Target, the ribonuclease P protein component from Buchnera aphidicola (possibly one domain of it): MNFIIMYNKFFFKKKHRLFEDNQFRFVFKKSYKVFNKQFLILSRENNVTYPRLGIRISSKFIKLSYKRNVIKRLIRESFRINIKKFFCMDFIVIVKNNISEFKNVFLLESLKSLWIRYFSN

Starting design, a nanobody numbered sequentially along its chain: QVQLVESGGGLVRTGGSLRLSCAASGSNISILRVKWYRQAPGLQREWIATIMGENNKAYASSVEGRFTGSRENEETVYLYLNNLEPEDTAVYYCEVAILFSEKEYWGQGTQVTVSS

The two are predicted to dock like this:
């Protein structure tokens, strides 16, 4: 795969990702929270000029790493396609249970129902 | 039960100012963000502003520079309308997303009338 995945990776640069434990701790310490049955999305204002995304998927919910990677890609894509609609915030998406058996379209709709709560317009 | 009340509308002359209030009441209320809309007679509802926090505000081009929103507390957000013009005449609505609720809430609206 293919042009779309390579294209998405090219434009979703590492500056839009949370990597460091202290970045995650910063959001965990004080954050807004929205959730549904599948996902929890934490958010906190940041001091840069663009939104950033971190992801937490516990292996106790999704044991196989390739399944976790599929879900991570889904979450990143849902963020990337809406990136211009966000304020400058750090987001952490947390998977709340074993969602690996759900269809991708269902999970994307589930994520969108939470993302729209954070849209600027 | 969540109740949402807009207030602060009224009659004002061209160039005047008003402060609209969007207040949510109920058990364990905490506003995530407020979107402001307005609807003039015979026109479609128009988005004008979104207020989330002090550094997270967005405005439609038609009102940018004249309207300013601010969060008062967990339950109340204001919209300051400055340099008002007759074309700002409309019913103003707020749409509120509340933490730990899956739905958005709308108020009944507050009338703003700008005379020349």
């Amino acid at each position: 795969m293919n042009f779309i995945i390579m294209y998405n990776k090219f434009f979703f640069k590492k500056k839009h990702r949370l990597f460091e434990d202290n970045q995650f701790r910063f959001v965990f310490k004080k954050s807004y929270k929205v959730f549904n049955k599948q996902f929890l999305i934490l958010s906190r204002e940041n001091n840069v000029t663009y939104p950033r995304l971190g992801i937490r998927i516990s292996s106790k919910f999704i044991k196989l790493s390739y399944k976790r990677n599929v879900i991570k890609r889904l979450i990143r894509e849902s963020f990337r396609i809406n990136i211009k609609k966000f304020f400058c915030m750090d987001f952490i998406v947390i998977v709340k249970n074993n969602i690996s058996e759900f269809k991708n379209v269902f999970l994307l709709e589930s994520l969108k129902s939470l993302w729209i709560r954070y849209f600027s317009n | 039960q969540v109740q949402l009340v807009e207030s602060g509308g009224g009659l004002v002359r061209t160039g005047g100012s008003l402060r609209l209030s969007c207040a949510a009441s109920g058990s364990n209320i905490s506003i995530l963000r407020v979107k402001w809309y307005r609807q003039a007679p015979g026109l479609q509802r128009e988005w004008i502003a979104t207020i989330m926090g002090e550094n997270n505000k967005a405005y439609a081009s038609s009102v940018e520079g004249r309207f300013t929103g601010s969060r008062e507390n967990e339950e109340t957000v204001y919209l300051y309308l400055n340099n008002l013009e007759p074309e700002d005449t409309a019913v103003y609505y707020c749409e509120v997303a509340i933490l730990f609720s899956e739905k958005e809430y709308w108020g009944q609206g507050t009338q703003v009338t700008v005379s020349s």

The structures and the outcomes described here are all computed; no binding was ever measured.

## Step 1: R33L

The first substitution, R33L in CDR1, was tried on the starting design, and scored far below it. Arg33 made only light contact with the target's Ile116 and Arg117. With Leu33 the model gave no reliable placement, so there are no new contacts to read. Leucine lacks arginine's positive charge, which may matter, but such light contacts hardly explain so large a drop. Arg33 stayed.

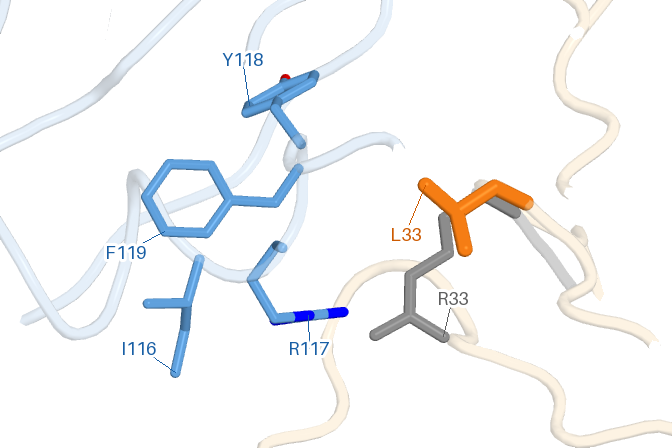
Close-up of R33L, old side chain gray and new one orange, with the target's Ile116, Arg117, Tyr118 and Phe119 in blue. These views use one predicted model apiece and draw its polar contacts as dashes; the description keeps to bonds found in a majority of the models.

## Step 2: A58G

This step made the substitution A58G in CDR2, which was disfavored by the calculation. In the starting design, still the current lead, Ala58 packed against the target's Phe87. The glycine variant had no dependable predicted pose. Glycine has no side chain to offer Phe87, and losing that small hydrophobic contact is a likely reason. Ala58 was kept.

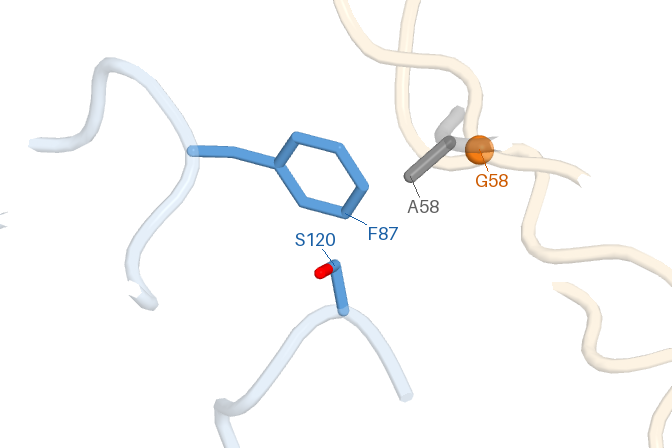
Close-up of A58G, with the target's Phe87 and Ser120.

## Step 3: A58E

At the same CDR2 position, A58E scored below the current lead. Glutamate replaced the small alanine that rested on the target's Phe87, and the complex could not be placed with confidence. A longer, negatively charged side chain is probably a poor match for an aromatic neighbor. Ala58 was kept here too.

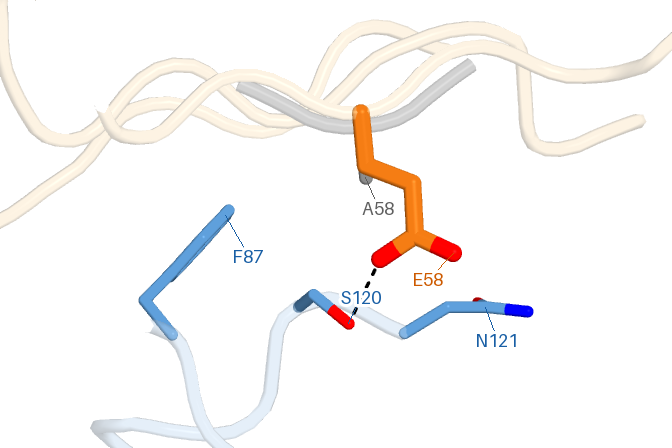
Close-up of A58E, with the target's Phe87, Ser120 and Asn121.

## Step 4: E54K

E54K, also in CDR2, was favored by the calculation and became part of the current lead. Glu54 had lightly touched the target's Glu45, while Lys54 held no lasting contact with the target. The gain therefore did not come from a new contact. One plausible reason is charge: the substitution removed a negative side chain from the neighborhood of another negative one.

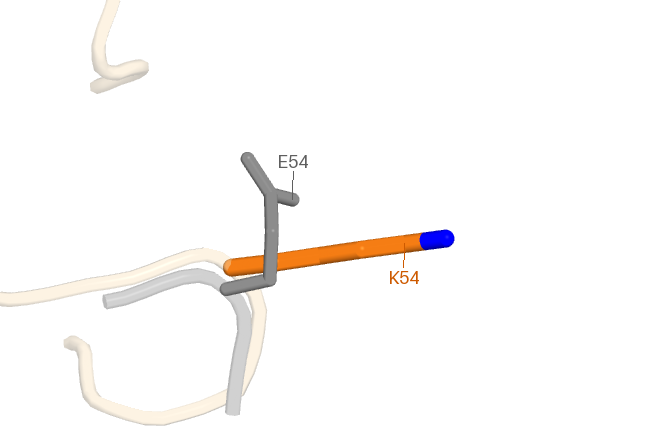
Close-up of E54K, where no target residue is close enough to be drawn.

## Step 5: K54E, N56S and A58D

Three CDR2 substitutions were made together: K54E, which restored the original glutamate, N56S and A58D. The combination scored below the current lead, so none was carried forward.

The contacts looked respectable. The backbone of Glu54 hydrogen-bonded to the target's Glu45, as did both the backbone and side chain of Ser56. Asp58 still packed on Phe87 and Ser120, as Ala58 had. Ser56 kept Asn56's packing on Phe87 but not on Glu45. Elsewhere, Met52 packed on Tyr32, and the backbone of Asn55 bonded to Glu45. Two added negative charges near Glu45 may have hurt, but this step cannot separate the three changes.

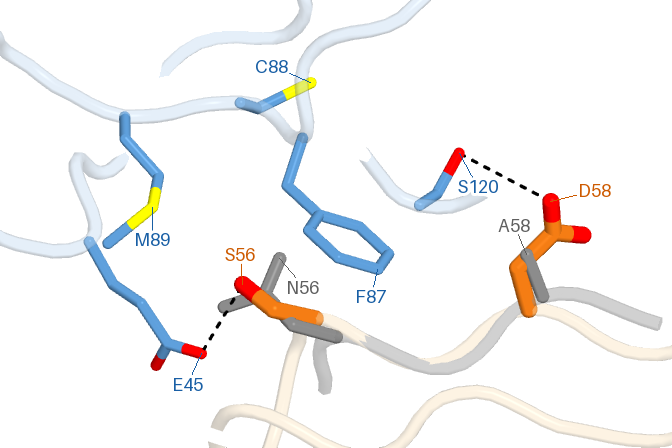
Close-up of N56S and A58D, with the target's Glu45, Phe87, Cys88, Met89 and Ser120.

## Step 6: N56S

Taken alone, N56S was favored by the calculation, and Ser56 joined the current lead. Asn56 had hydrogen-bonded to the target's Glu45 and packed on Glu45 and Phe87. Ser56 kept all of this and added a backbone hydrogen bond to Glu45. Nearby, the backbone of Met52 bonded to Tyr32, its side chain packed there, and the backbone of Asn55 bonded to Glu45. A smaller polar side chain seems to suit this spot. The result also suggests that the trouble in step 5 lay with K54E, A58D or both.

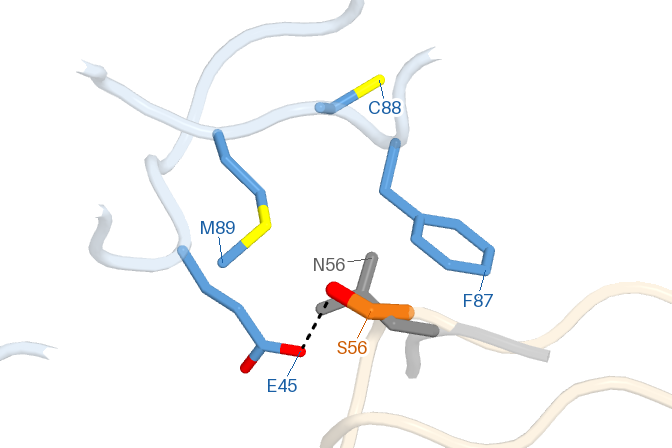
Close-up of N56S, with the target's Glu45, Phe87, Cys88 and Met89.

## Step 7: A58Y

A58Y, in CDR2, scored far below the current lead. Ala58 was still packing on the target's Phe87; for Tyr58 no trustworthy pose emerged. Tyrosine could in principle stack on an aromatic residue, but its bulk was probably too much for this position. Ala58 remained.

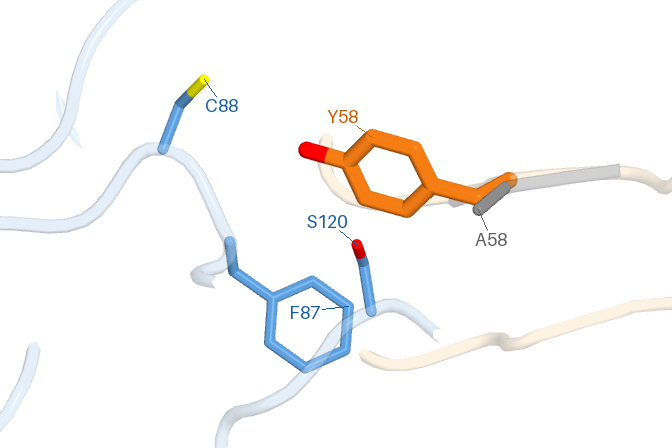
Close-up of A58Y, with the target's Phe87, Cys88 and Ser120.

## Step 8: K35V, A58I and I98Y

This step combined K35V in CDR1, A58I in CDR2 and I98Y in CDR3. Together they were strongly disfavored by the calculation, and the current lead was unchanged. Lys35 had lightly touched the target's Phe119 and Asn121, Ala58 had packed on Phe87, and the backbone of Ile98 had hydrogen-bonded to Arg117. The variant's pose was too uncertain to show what replaced them. Extra bulk at position 58 may have contributed, but the changes were not tested apart.

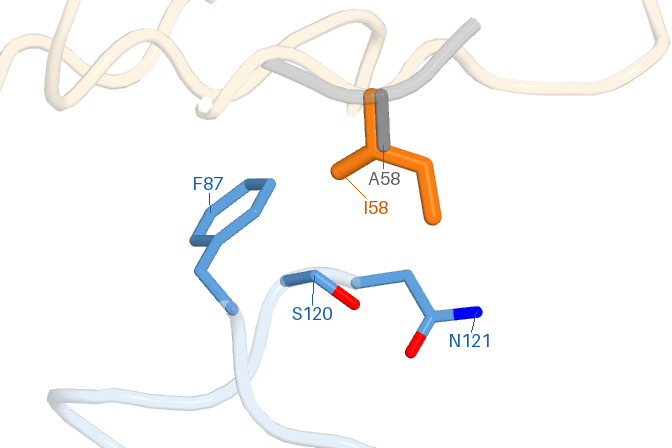
Close-up of A58I, with the target's Phe87, Ser120 and Asn121.

## Step 9: F100W

F100W, in CDR3, scored level with the current lead, and Phe100 was retained. In the lead, Phe100 packed on the target's Phe35; Trp100 made only slight contact with it. Both side chains are large and aromatic, which may be why the exchange made no real difference.

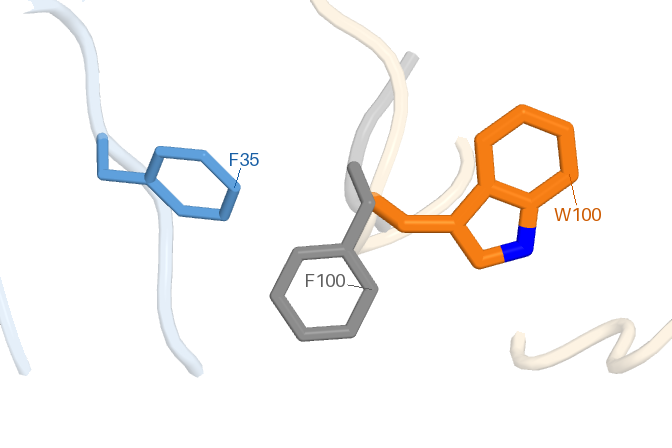
Close-up of F100W, with the target's Phe35.

## Step 10: G53R, S56T and S101D

G53R and S56T in CDR2 were joined by S101D in CDR3. The set scored far below the current lead and was dropped.

Arg53 gained a hydrogen bond to the target's Tyr32 and packed on Tyr32 and Glu45, where Gly53 had only brushed them. Thr56, however, kept just the packing on Phe87, losing Ser56's hydrogen bonds to Glu45 and its packing there. The backbone bonds from Met52 to Tyr32 and from Asn55 to Glu45 also disappeared. Asp101 kept Ser101's backbone bond to Arg117. The lost polar links to Glu45 may have outweighed what Arg53 gained, though no single substitution can be blamed.

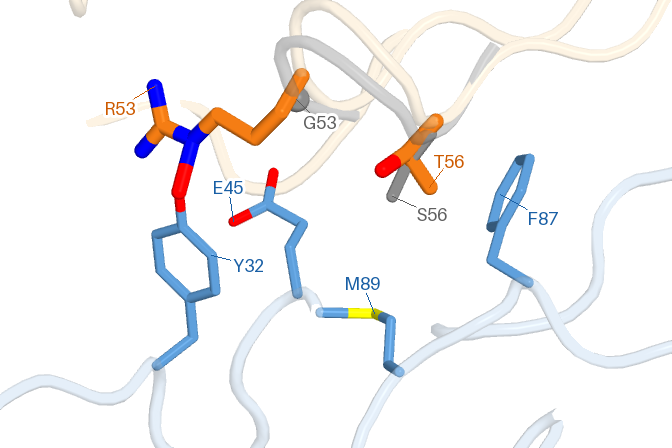
Close-up of S56T and G53R, with the target's Tyr32, Glu45, Phe87 and Met89.

## Step 11: N55R, A58N and E102G

The substitutions here were N55R and A58N in CDR2, with E102G in CDR3. The trio was favored by the calculation, and all three entered the current lead.

Arg55 kept the backbone hydrogen bond to the target's Glu45, packed on that residue, and used its side chain to bond to the backbone of Asn46. Asn58 held the packing on Phe87, extended it to Ser120, and bonded to the backbone of Ser120. Gly102, like Glu102, only grazed Arg117, while Lys35 gained a bond to the backbone of Asn121. A positive side chain beside the negative Glu45 is a likely help, but the gain belongs to the set.

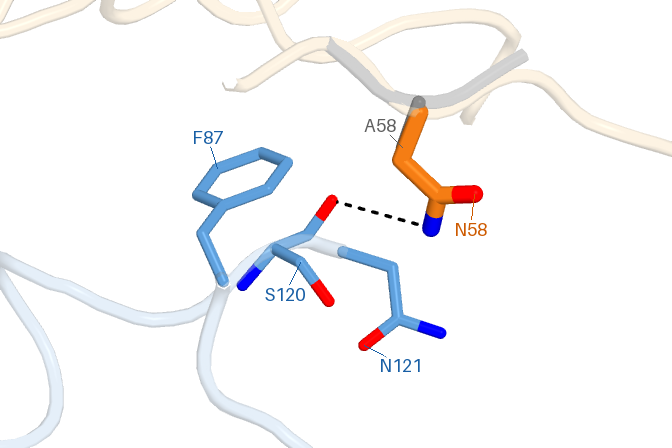
Close-up of A58N, with the target's Phe87, Ser120 and Asn121.

## Step 12: R55P

R55P, in CDR2, scored below the current lead, so Arg55 stayed. All of Arg55's contacts, with the target's Glu45 and the backbone of Asn46, were gone, and Pro55 made no steady ones. Ser56 also lost its backbone bond to Glu45. Proline has neither the charge nor the polar side chain of arginine, which probably accounts for much of the drop.

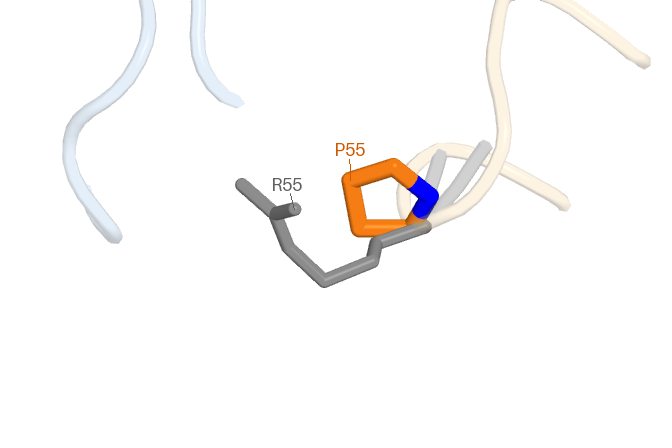
Close-up of R55P, with the old binder laid onto the new pose and no target residue close enough to be drawn.

## Step 13: S56P

Proline was placed next door by S56P, which was disfavored by the calculation. Pro56 still packed on the target's Glu45 and Phe87, but both of Ser56's hydrogen bonds to Glu45, from backbone and side chain, were lost. Packing without those polar links was apparently not enough. Ser56 stayed in the lead.

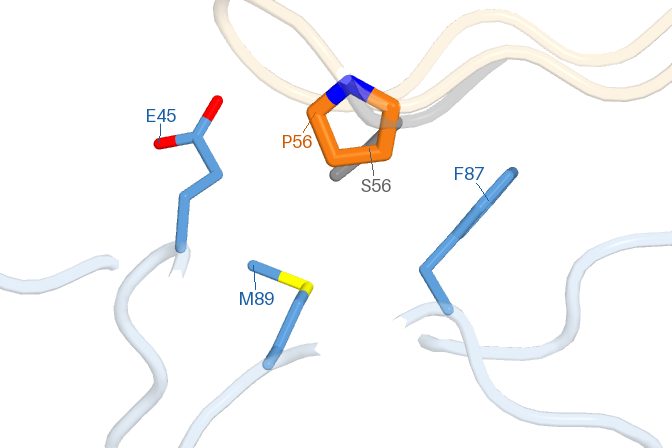
Close-up of S56P, with the target's Glu45, Phe87 and Met89.

## Step 14: T50L, G53I and E104F

T50L and G53I in CDR2 were combined with E104F in CDR3. This set scored far below the current lead, and none of it was kept. Thr50 had packed on the target's Phe87 and Ser120 and bonded to the backbone of Ser120. Gly53 had lightly touched Tyr32 and Glu45, and Glu104 had formed a salt bridge with Arg117. No credible pose was predicted for the variant. Leucine cannot replace threonine's hydrogen bond, nor phenylalanine a salt bridge, so either loss may have contributed.

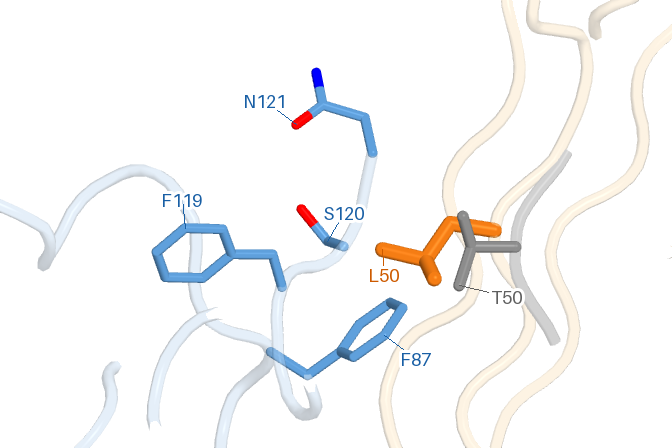
Close-up of T50L, with the variant laid onto the earlier design's pose and the target's Phe87, Phe119, Ser120 and Asn121.

## Step 15: I29P, I31M and A97F

I29P and I31M in CDR1 were made along with A97F in CDR3. The calculation favored the combination, and all three substitutions passed into the current lead.

Phe97 packed on the target's Val34 and Arg117, where Ala97 had only skimmed Arg117. Met31 came into light contact with Tyr32, and Pro29, like Ile29, had no steady contact. There were losses too: the backbone bonds from Met52 to Tyr32 and from Ile98 to Arg117, and Phe100's packing on Phe35. The larger hydrophobic surface of Phe97 may have outweighed them, but its share was not isolated.

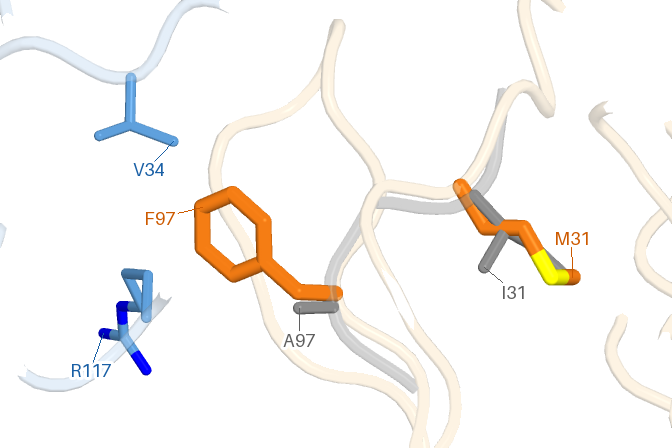
Close-up of A97F and I31M, with the target's Val34 and Arg117.

## Step 16: R55K

R55K, in CDR2, scored about the same as the current lead, which kept Arg55. Lys55 preserved the backbone bond to the target's Glu45 and the side-chain bond to the backbone of Asn46, and added a hydrogen bond to Asn47. It lost Arg55's packing on Glu45, as did Ser56. Both side chains are long and positively charged, which probably explains the near tie.

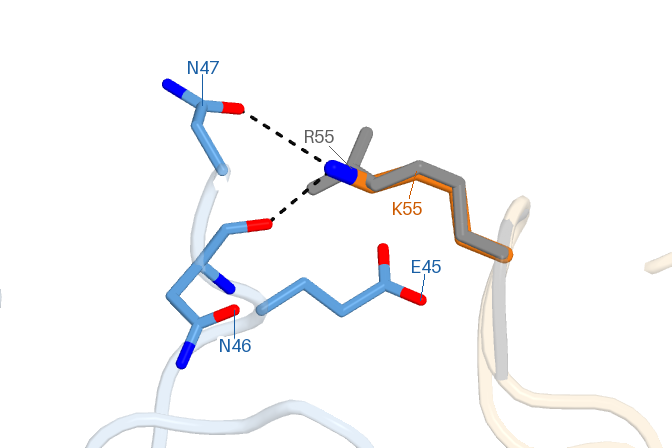
Close-up of R55K, with the target's Glu45, Asn46 and Asn47.

## Step 17: L32W

L32W, in CDR1, was strongly disfavored by the calculation, and Leu32 was kept. Yet Trp32 retained Leu32's packing on the target's Tyr32, Arg117 and Tyr118 and added Val34, while Arg33 gained a bond to the backbone of Arg117. The contacts do not explain this result. Tryptophan's greater bulk may carry a cost that they do not show.

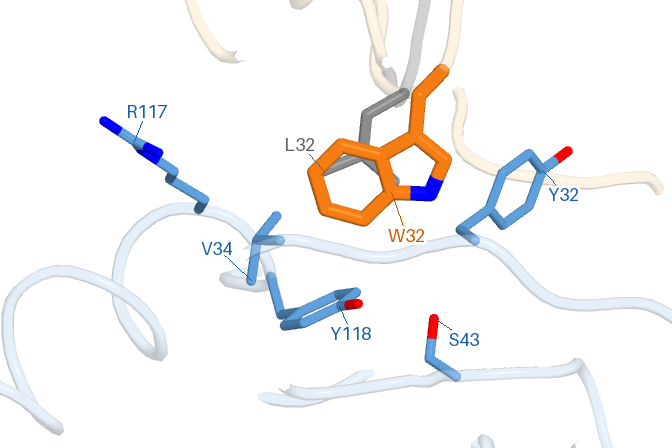
Close-up of L32W, with the target's Tyr32, Val34, Ser43, Arg117 and Tyr118.

## Step 18: G53N, S56R and L99Y

G53N and S56R in CDR2 were paired with L99Y in CDR3. Together they scored far below the current lead and were not adopted. Gly53 had touched the target's Glu45 lightly, Ser56 had bonded to Glu45 and packed on it and Phe87, and Leu99 had packed on Tyr32. The model offered no reliable pose for the variant. All three new side chains are larger, a possible common problem, but their effects cannot be separated.

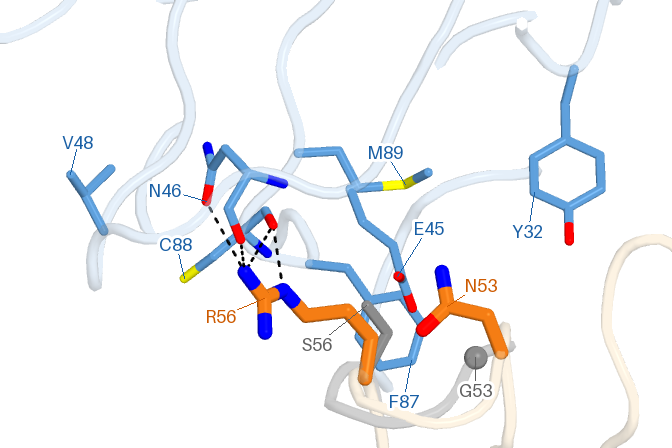
Close-up of S56R and G53N, with the target's Tyr32, Glu45, Asn46, Val48, Phe87, Cys88 and Met89.

## Final design

The overall best was the lead set in step 15. It carries I29P, I31M, E54K, N55R, N56S, A58N, A97F and E102G, and scores far above the starting design by calculation.

Final design: QVQLVESGGGLVRTGGSLRLSCAASGSNPSMLRVKWYRQAPGLQREWIATIMGKRSKNYASSVEGRFTGSRENEETVYLYLNNLEPEDTAVYYCEVFILFSGKEYWGQGTQVTVSS

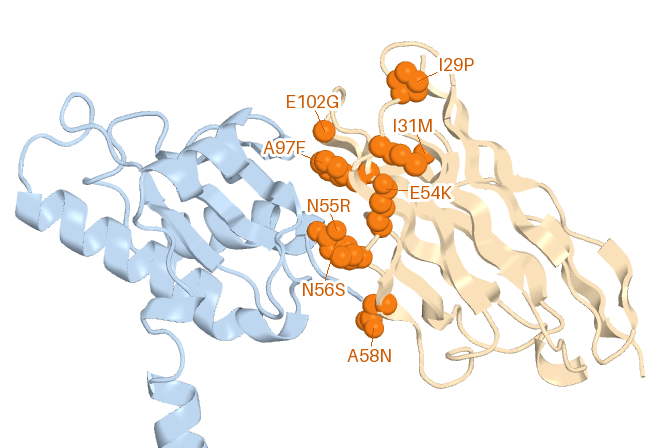
The whole final complex, target pale blue and binder pale orange, with the side chains that differ from the start as orange spheres.

## What this target wants from a binder

The predictions favor a CDR2 that meets the target's Glu45 with polar and positive groups. At position 55, arginine and lysine scored alike and proline scored lower. At position 56, serine did better than asparagine or proline; threonine and arginine failed only in company. Lysine was favored over glutamate at position 54, although it touched nothing steadily.

Position 58, beside Phe87 and Ser120, calls for a small or modest side chain. Glycine, glutamate and tyrosine all lost to alanine on their own. Asparagine arrived in a favorable set, where it also bonded to Ser120. Thr50 makes a similar bond and is best left alone, though leucine there was tested only in a set. The same caution applies to Gly53, whose three larger replacements all came in sets that scored far lower.

Around Tyr32 and Arg117, the predictions favor Leu32 over tryptophan and Arg33 over leucine. Leu99 packs on Tyr32, and Glu104 pairs its negative charge with Arg117; their replacements fared badly, but only in sets. A large hydrophobic residue at position 97 looks promising on the same terms, and position 100 accepts either phenylalanine or tryptophan. Trp47 and Met52 also pack on the target but were never varied.

The main things to avoid are negative charge near Glu45, bulk at position 58, and proline at positions 55 and 56. More contacts did not always mean a better predicted result, as L32W showed.